Antibody Fv designs against a STAS-like domain protein

The binder covers a surface of the STAS-like domain-containing protein from Desulfovirgula thermocuniculi that is made up of a helix, acidic at one end and basic toward the other, an adjoining strand, nearby loops and parts of other helices. All complexes here are computer models, and the binding outcomes drawn from them are predictions, not measurements.

Target sequence: MRLFLGRYGPCLAGRALGREVRERIRETLAGSDRVILDFGGVEVASHGFCDEAFGKLAQEMGFSAFKRAVRFSNCSEDVAAVVRYALRERSRAVEGV

Starting Fv: VH: QVQLVQSGAEVKKPGSSVKVSCKASGGTSNLFLISWVRQAPGQGLEWMGWIITIYGITNYAQKFQGRVIITADESSNTAYMELNSLKSEDTAVYYCAKVLTKFKYSGGGYTYTMEVIWGQGTMVTVSS VL: DIVLTQTPLSLPVSLGDQASISCRSSQSIEDDFFDSSLHWYLQKPGQSPKLLIYKVSNRASGVPDRFSGSGSGTDFTLKISRVEAEDLGVYFCSQSDFDNVITFGAGTKLELK

Modelled complex:
């Protein structure tokens, strides 16, 4: 199952949008084992958005389960750097608990 | 058209520091993610680190951890790389680089294209 | 860190030859999370590197179709179908891993016999 994040515009910002995207991913995973998050057309993804949408979800699911279920596609290097950073922050927080 | 213009060549003594600048001009892109790469004479390319300028988030290669400081000035669209405790082995050309991504909508989907913009390089010579 | 091993380190050719350059990674770079970030650059003497191939097989803008990239897992190849004088120089592969660490291969010098 593929979700096109560019539908929300070229700039993915704000924690409210991040929560909306997290819920959309969760709904998709209820009906499918895997989701591909397609960043085509996305020029910017803010840290707050990435943390809400992906960081918190990975923490909630567990990183092993998240890695098996979620793939990031068509990320610019700018966007990928922010996504990886948000995921790494949440991974370290889980380890510290 | 985005261009990255670096500061001029420098000659340094062992134990000193160097700070190289990289200014983006042309185009509409912010620096955002800028990498620093060096190349010793006759040698290969070596990634030193990058910065996400708006957040001040850095990532350094393990080899340079503790010696390199990468910073940015958003108001001047300029990134900086400072290398401390210089040794003769640090004699190299230092490059900044930025990846640009373009998306093109056609046939009901997006196609991804990538470009890499390199600065002209800054020669740093470390000698007694 | 992921080590990229290029072979050969020196590749003598005649103009018009086919050339093939290998890049082998110390672990799979078929990332379960992100697209593969295996790229190829050409650097001519006194110049900055130039991107040739990105994400394994995609030619950068303005790169002639005599250049092609292929591979998967740990084994990647750059091919030049008919070497021209402007193709001479040093070729590097690179990758970016999940921790945002970038590494380069040591380079392959394409030079005249």
């Amino acid at each position: 199952m593929r979700l096109f994040l560019g539908r929300y515009g070229p700039c993915l910002a704000g924690r409210a949008l991040g929560r909306e995207v997290r819920e959309r991913i969760r709904e998709t995973l209820a009906g499918s084992d895997r989701v591909i998050l397609d960043f085509g057309g996305v020029e910017v993804a803010s840290h707050g958005f990435c943390d809400e949408a992906f960081g918190k979800l990975a923490q909630e699911m567990g990183f092993s389960a998240f890695k098996r279920a979620v793939r990031f596609s068509n990320c610019s290097e700018d966007v990928a750097a922010v996504v990886r950073y948000a995921l790494r922050e949440r991974s370290r927080a889980v380890e510290g608990v | 058209q985005v261009q990255l213009v670096q500061s001029g060549a420098e000659v340094k003594k062992p134990g000193s520091s160097v700070k190289v600048s990289c200014k983006a001009s042309g185009g509409t892109s912010n620096l955002f993610l800028i990498s620093w790469v060096r190349q010793a004479p006759g040698q290969g390319l070596e990634w030193m680190g990058w910065i996400i300028t708006i957040y001040g988030i850095t990532n350094y290669a393990q080899k340079f951890q503790g010696r390199v400081i990468i910073t940015a000035d958003e108001s001047s669209n300029t990134a900086y790389m400072e290398l401390n405790s210089l040794k003769s082995e640090d004699t190299a050309v230092y490059y900044c680089a930025k990846v640009l991504t373009k998306f093109k909508y056609s046939g009901g989907g997006y196609t991804y294209t990538m470009e890499v913009i390199w600065g002209q390089g800054t020669m740093v010579t470390v000698s007694s | 860190d992921i080590v990229l091993t290029q072979t050969p380190l020196s590749l003598p050719v005649s103009l018009g030859d086919q050339a093939s350059i290998s890049c082998r990674s110390s672990q799979s770079i078929e990332d379960d999370f992100f697209d593969s970030s295996l790229h190829w650059y050409l650097q001519k003497p006194g110049q900055s590197p130039k991107l040739l191939i990105y994400k394994v097989s995609n030619r950068a803008s303005g790169v002639p179709d005599r250049f092609s990239g292929s591979g998967s897992g740990t084994d990647f190849t750059l091919k030049i179908s008919r070497v021209e004088a402007e193709d001479l120089g040093v070729y590097f592969c690179s990758q970016s891993d999940f921790d945002n660490v970038i590494t380069f291969g040591a380079g392959t010098k394409l030079e005249l016999k």

Numbering is sequential along each chain. Binder residues are marked VH or VL. Each mutant is made from the incumbent, the best design so far, and compared with it.

The first mutant combines VH L to H at position 33, Y to I at position 55 and Y to V at position 110 with VL F to N at position 34. Predicted affinity decreases sharply. The model cannot place it reliably, so its contacts are unknown. The original residues cover the target's main helix, H47 and the G40–G41 loop, and no single change can be blamed.

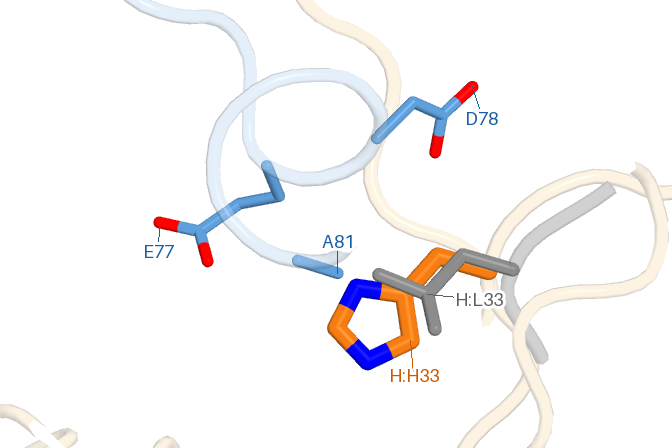
VH L to H at position 33, overlaid on the incumbent's pose near target E77, D78 and A81, with the old side chain gray, the new one orange and the target blue. Here and below, any dashes link polar atoms that lie close in one sampled model; the text counts only contacts that most of the models share.

In CDR-H3, VH T to L at position 101 is predicted to be strongly deleterious. The threonine rests against target S76, whereas the mutant has no dependable docking position. A larger, purely hydrophobic side chain may fit poorly at this polar spot just before the helix.

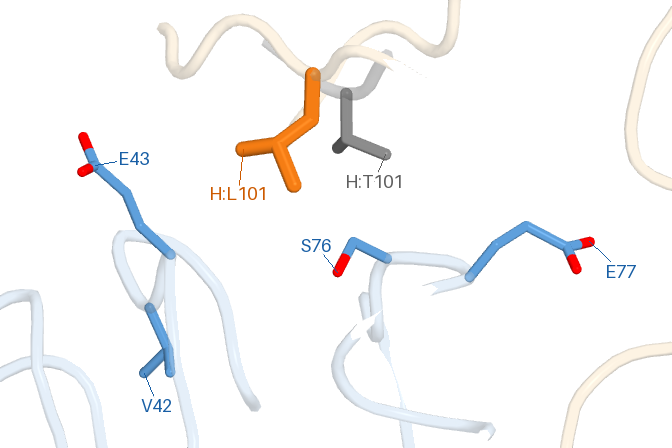
VH T to L at position 101, with target V42, E43, S76 and E77.

VL F to Y at position 98, in CDR-L3, is predicted to impair binding. Phenylalanine lies against target R84 and L87, but tyrosine only grazes these and F63. VL D35 also loses its hydrogen bond to the target N74 backbone. The added hydroxyl probably keeps the ring from settling on this largely nonpolar patch.

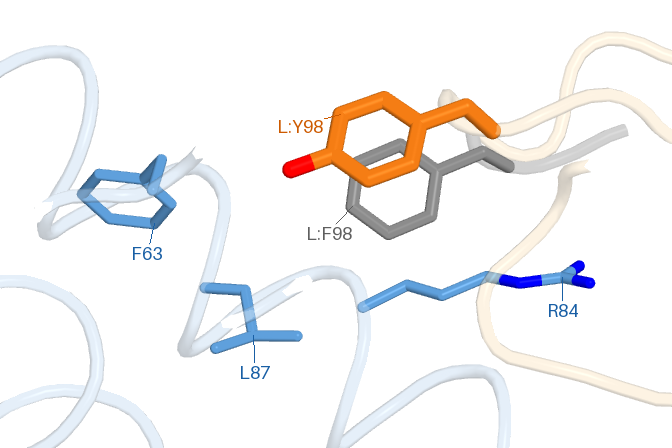
VL F to Y at position 98, with target F63, R84 and L87.

With VH F to L at position 32, VH F to V at position 103 and VL N to S at position 100, the binder is much less likely to bind, by the model. Each side chain is smaller and reaches less of the target: VH L32 loses V82, VH V103 loses G40 and G41, and VL S100 gives up hydrogen bonds to R84 and the A81 backbone. New hydrogen bonds to target E77 apparently do not compensate.

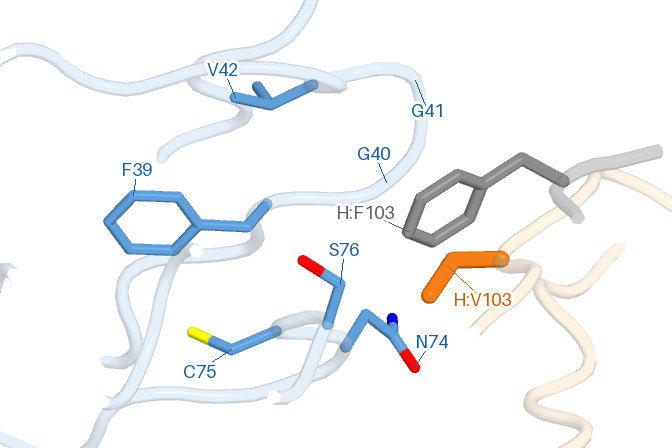
VH F to V at position 103, with the target loops around G40 and N74.

For VL F to Q at position 34, predicted affinity falls steeply. The CDR-L1 ring sits among target F72, C75, A80, V83 and R84, between strand and helix. With glutamine the model finds no reliable arrangement, suggesting that this mostly hydrophobic pocket anchors the complex.

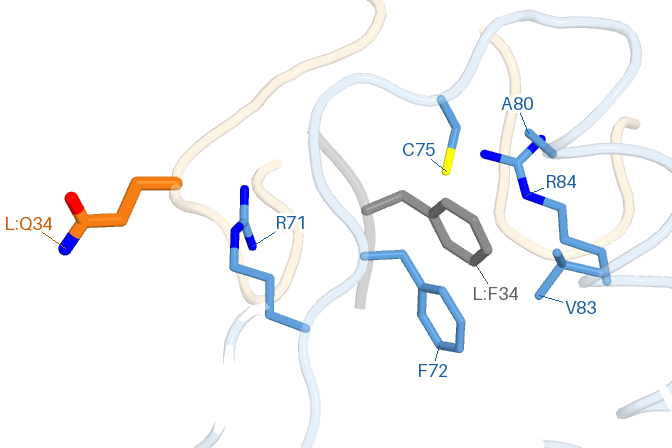
VL F to Q at position 34, overlaid on the incumbent's pose near target F72, A80, V83 and R84.

A VL mutant with D to N at position 31, F to R at position 33 and S to I at position 96 is predicted to be neutral, and is not kept. VL R33 retains the backbone hydrogen bond to target F72 and adds a bond to the K67 backbone, but loses the ring contacts and brings positive charge near target R71. VL N31 has no stable contact, and VL I96 cannot hydrogen-bond to target R84 as serine does. Gains and losses may cancel.

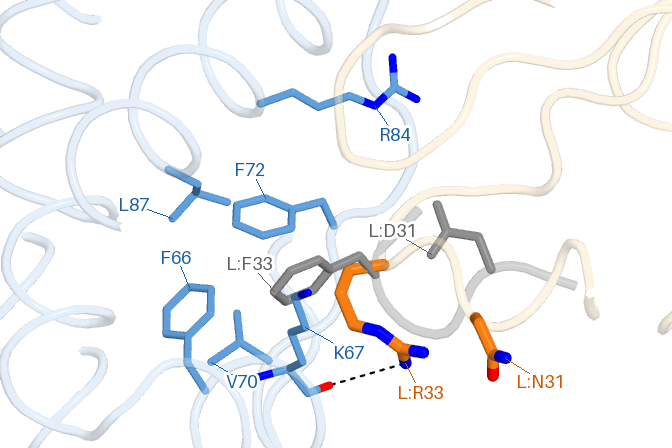
VL F to R at position 33 and D to N at position 31, with target F66, K67, V70 and F72.

Changing VH N to D at position 59, in CDR-H2, is predicted to be deleterious. Asparagine makes no lasting contact, while aspartate forms a salt bridge with target R88, and VL D99 gains a backbone hydrogen bond to that arginine. These contacts do not explain the decline.

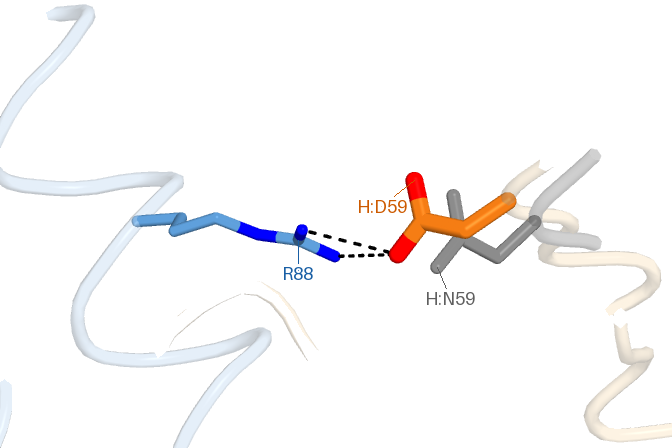
VH N to D at position 59, with target R88.

VL D to N at position 32 is predicted to improve binding, and this mutant becomes the incumbent. Aspartate only brushes target K67, V70 and R71. Asparagine makes a backbone hydrogen bond with target R34, and VH Y112 now meets target S76. A backbone bond needs no particular side chain, so the benefit may instead come from how this acidic CDR-L1 loop settles with less charge.

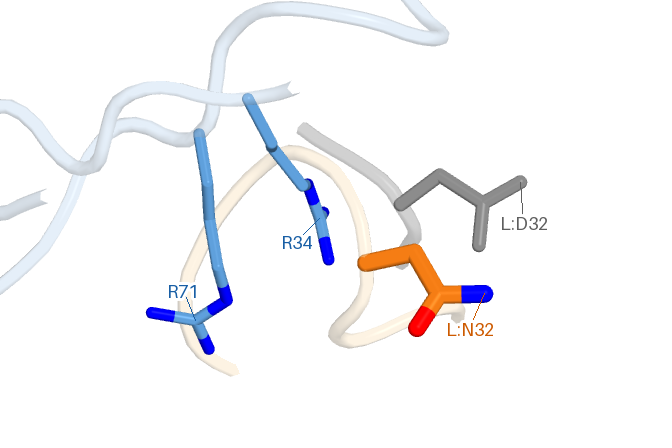
VL D to N at position 32, with target R34 and R71.

VH T to I at position 101 is predicted to impair binding severely. Isoleucine still touches target S76, and VH Y112 gains contact with target N74, so lost contacts are not the explanation. Taken with leucine, it suggests that threonine's small size or hydroxyl matters.

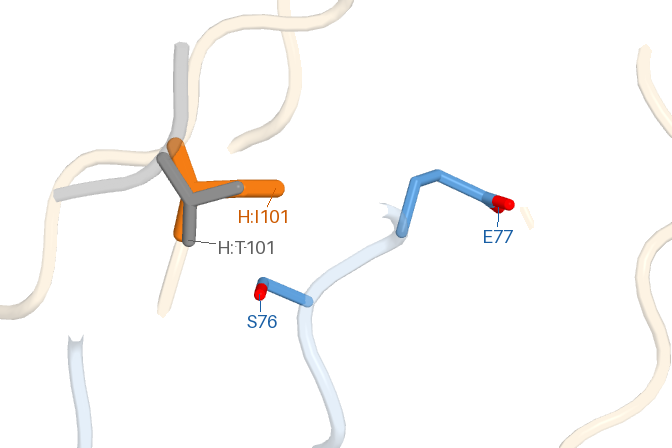
VH T to I at position 101, with target S76 and E77.

Predicted affinity increases with VH L to I at position 33, VH F to Y at position 103 and VL S to T at position 36, and all are carried forward. VH Y103 keeps the ring against target G40 and G41, reaches V42, and adds hydrogen bonds to the backbone of N74 and S76. VH I33 keeps target D78 but loses A81, and VL position 36 stays out of contact. Tyrosine is a plausible source of the gain, since exposed backbone offers partners for its hydroxyl, but it is not tested alone.

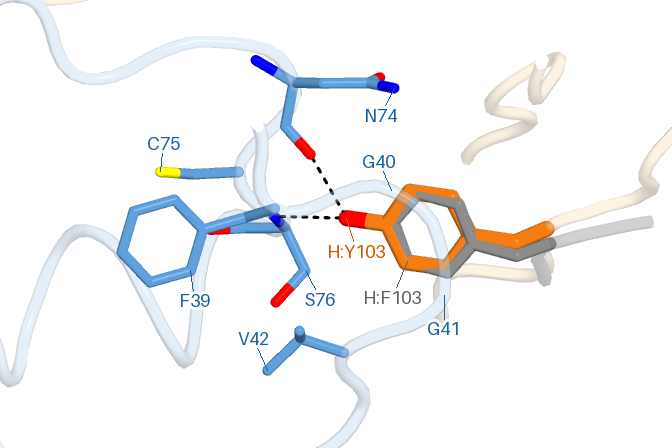
VH F to Y at position 103, with target G40, G41, V42, N74 and S76.

Another mutant has VH F to Y at position 32 and Y to L at position 112, plus VL F to Y at position 34 and S to I at position 37. By the model, it is less likely to bind. VL Y34 keeps target F72 and R84 but loses A80, V83 and L87, as if its hydroxyl were unwelcome in the pocket. VL I37 drops a hydrogen bond to target E77, and VH L112 loosens from C75 and S76, although VH Y32 adds V82. The losses cannot be separated.

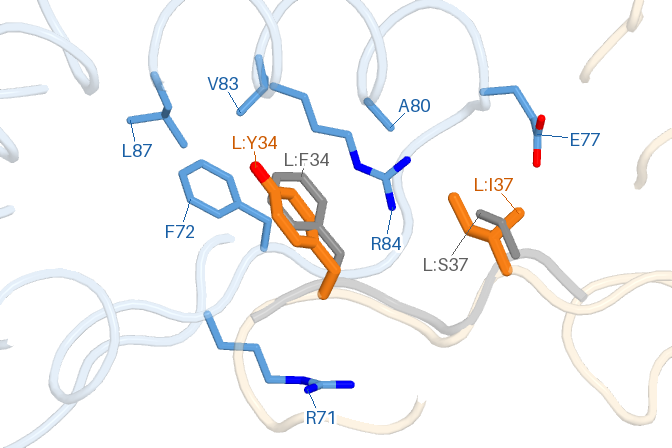
VL F to Y at position 34 and S to I at position 37, with target F72, E77, V83 and R84.

Together, VH Y to E at position 110, VH Y to F at position 112, VL S to G at position 96 and VL F to I at position 98 are predicted to be highly deleterious. No trustworthy complex emerges. Removing the rings that cover target G40 and G41 (VH Y110) and F63, R84, L87 and R88 (VL F98) is a possible cause.

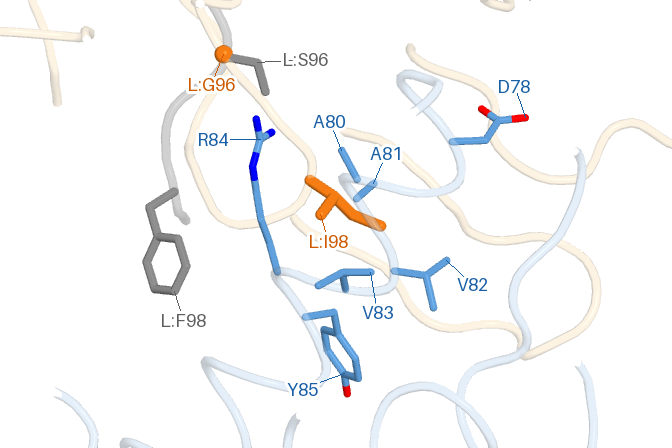
VL F to I at position 98 and S to G at position 96, overlaid on the incumbent's pose along target D78 to Y85.

With VH Y to W at position 112, predicted affinity decreases. Tyrosine touches target C75 and S76, while tryptophan also spreads over G41 to E43 and hydrogen-bonds to the F39 and N74 backbone. However, VH Y103 loses its bond to target S76. The bulkier ring may compete for space that this neighbor uses better.

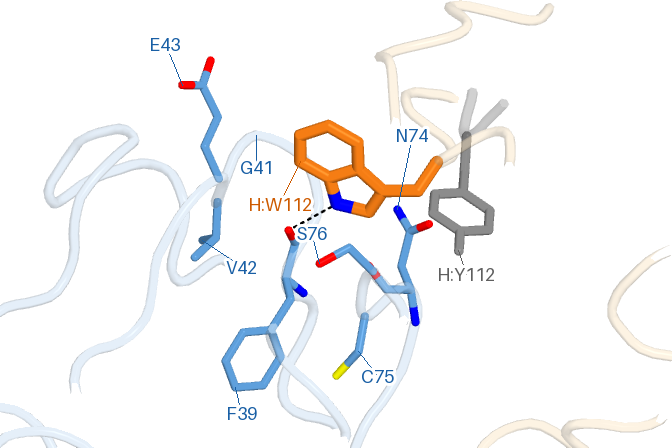
VH Y to W at position 112, with target F39, G41 to E43 and N74 to S76.

VH Y to L at position 55 makes binding less likely, by the model. Leucine still touches target H47 but cannot hydrogen-bond to its backbone, and VL F98 loses target F63. The missing ring, the missing hydroxyl or both could be responsible.

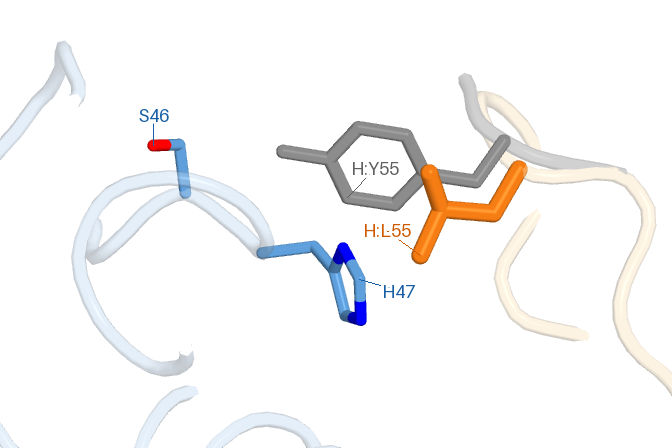
VH Y to L at position 55, with target S46 and H47.

Tried on the current incumbent, VL F to Q at position 34 is again predicted to be strongly deleterious. Glutamine makes a backbone hydrogen bond with target F72 and touches S73, but abandons A80, V83, R84 and L87. VH Y103 also loses its hydrogen bonds as VH Y112 gains others. Vacating the pocket seems to disturb both chains.

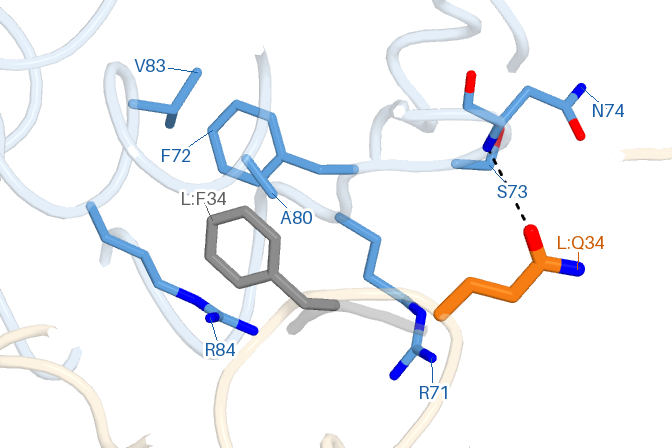
VL F to Q at position 34, with target F72, S73, A80, V83 and R84.

A mutant joining VH Y to F at position 55, V to F at position 99 and E to R at position 115 with VL N to D at position 32 is predicted to be neutral, so the incumbent stays. VH F55 lies against target S46 and H47 without a hydrogen bond, hinting that the ring matters more than the hydroxyl. VH F99 keeps target E77, and VH position 115 makes no stable contact. VL D32 forms the backbone bond to target R34, so that bond is not specific to asparagine. Opposing effects may be hidden here.

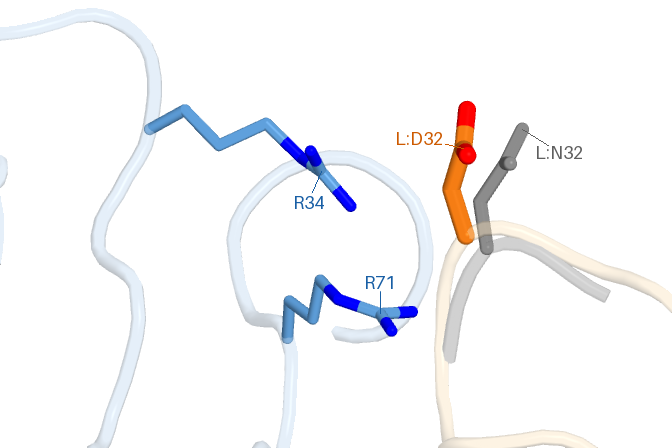
VL N to D at position 32, with target R34 and R71.

VH Y to G at position 112 and E to K at position 115, with VL S to T at position 37 and S to I at position 96, are predicted to be beneficial, giving a new incumbent. Glycine gives up target C75 and S76, while VH Y110 gains a backbone hydrogen bond to N74. VL I96 trades a hydrogen bond to target R84 for contact with E77, VL T37 loses its bond to E77, and VH K115 remains out of contact. Relief of crowding in CDR-H3 would fit the tryptophan result, but no change is isolated.

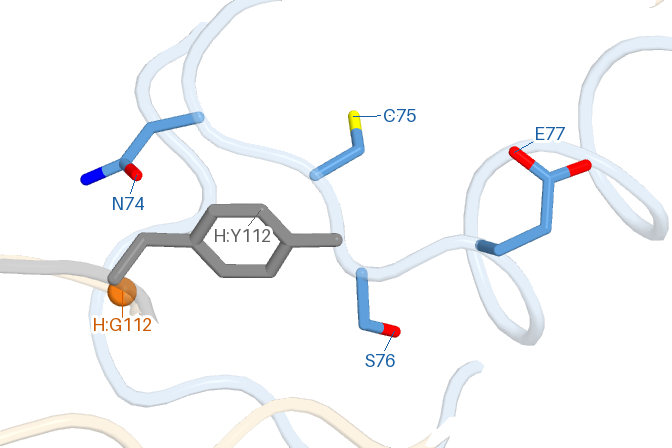
VH Y to G at position 112, with target N74 to E77.

VL D to N at position 97 leaves predicted affinity about the same and is not adopted. Either side chain only skims target R84, so the charge appears to matter little.

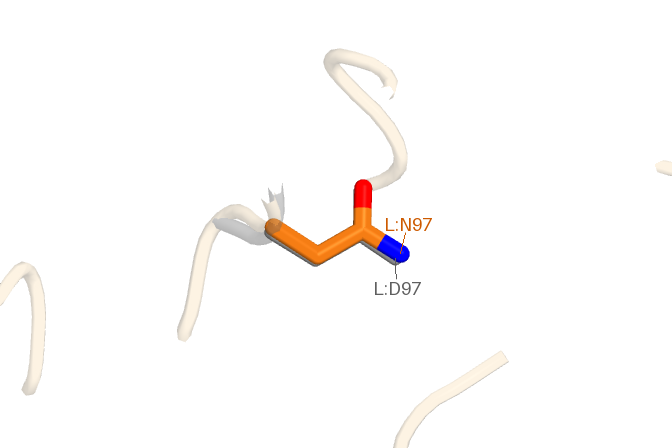
VL D to N at position 97, with no target residue close enough to draw.

The best design is the incumbent that introduced VH G112. It also carries VH I33, Y103 and K115 and VL N32, T36, T37 and I96. Its modeled interface is confident, and it is predicted to bind far better than the starting Fv.

Final Fv: VH: QVQLVQSGAEVKKPGSSVKVSCKASGGTSNLFIISWVRQAPGQGLEWMGWIITIYGITNYAQKFQGRVIITADESSNTAYMELNSLKSEDTAVYYCAKVLTKYKYSGGGYTGTMKVIWGQGTMVTVSS VL: DIVLTQTPLSLPVSLGDQASISCRSSQSIEDNFFDTTLHWYLQKPGQSPKLLIYKVSNRASGVPDRFSGSGSGTDFTLKISRVEAEDLGVYFCSQIDFDNVITFGAGTKLELK

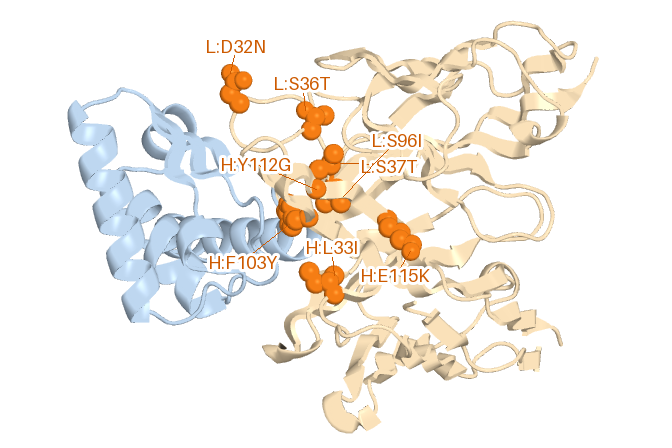
The whole final complex, with the target pale blue, the binder pale orange and side chains that differ from the start as orange spheres.

Against this target, the predictions favor phenylalanine at VL 34, in the pocket formed by target F72, V83, R84 and L87, and at VL 98, against F63 and the helix. They favor a small polar threonine at VH 101 beside target S76, an aromatic ring at VH 55 against H47, and asparagine at VL 32. With less certainty, since the evidence comes from combined changes, they favor tyrosines at VH 103 and 110 over the target's glycine loop and little bulk at VH 112. The final model also pairs VH K98 with target D78, VL D35 with R71 and VL D99 with R88, none tested by substitution, and VL N100 hydrogen-bonds to A81 and R84.

The predictions argue against added polarity at VL 34 or 98, larger hydrophobic residues at VH 101, leucine at VH 55, tryptophan at VH 112 and aspartate at VH 59. The last two show that extra contacts, even a salt bridge, need not raise predicted affinity.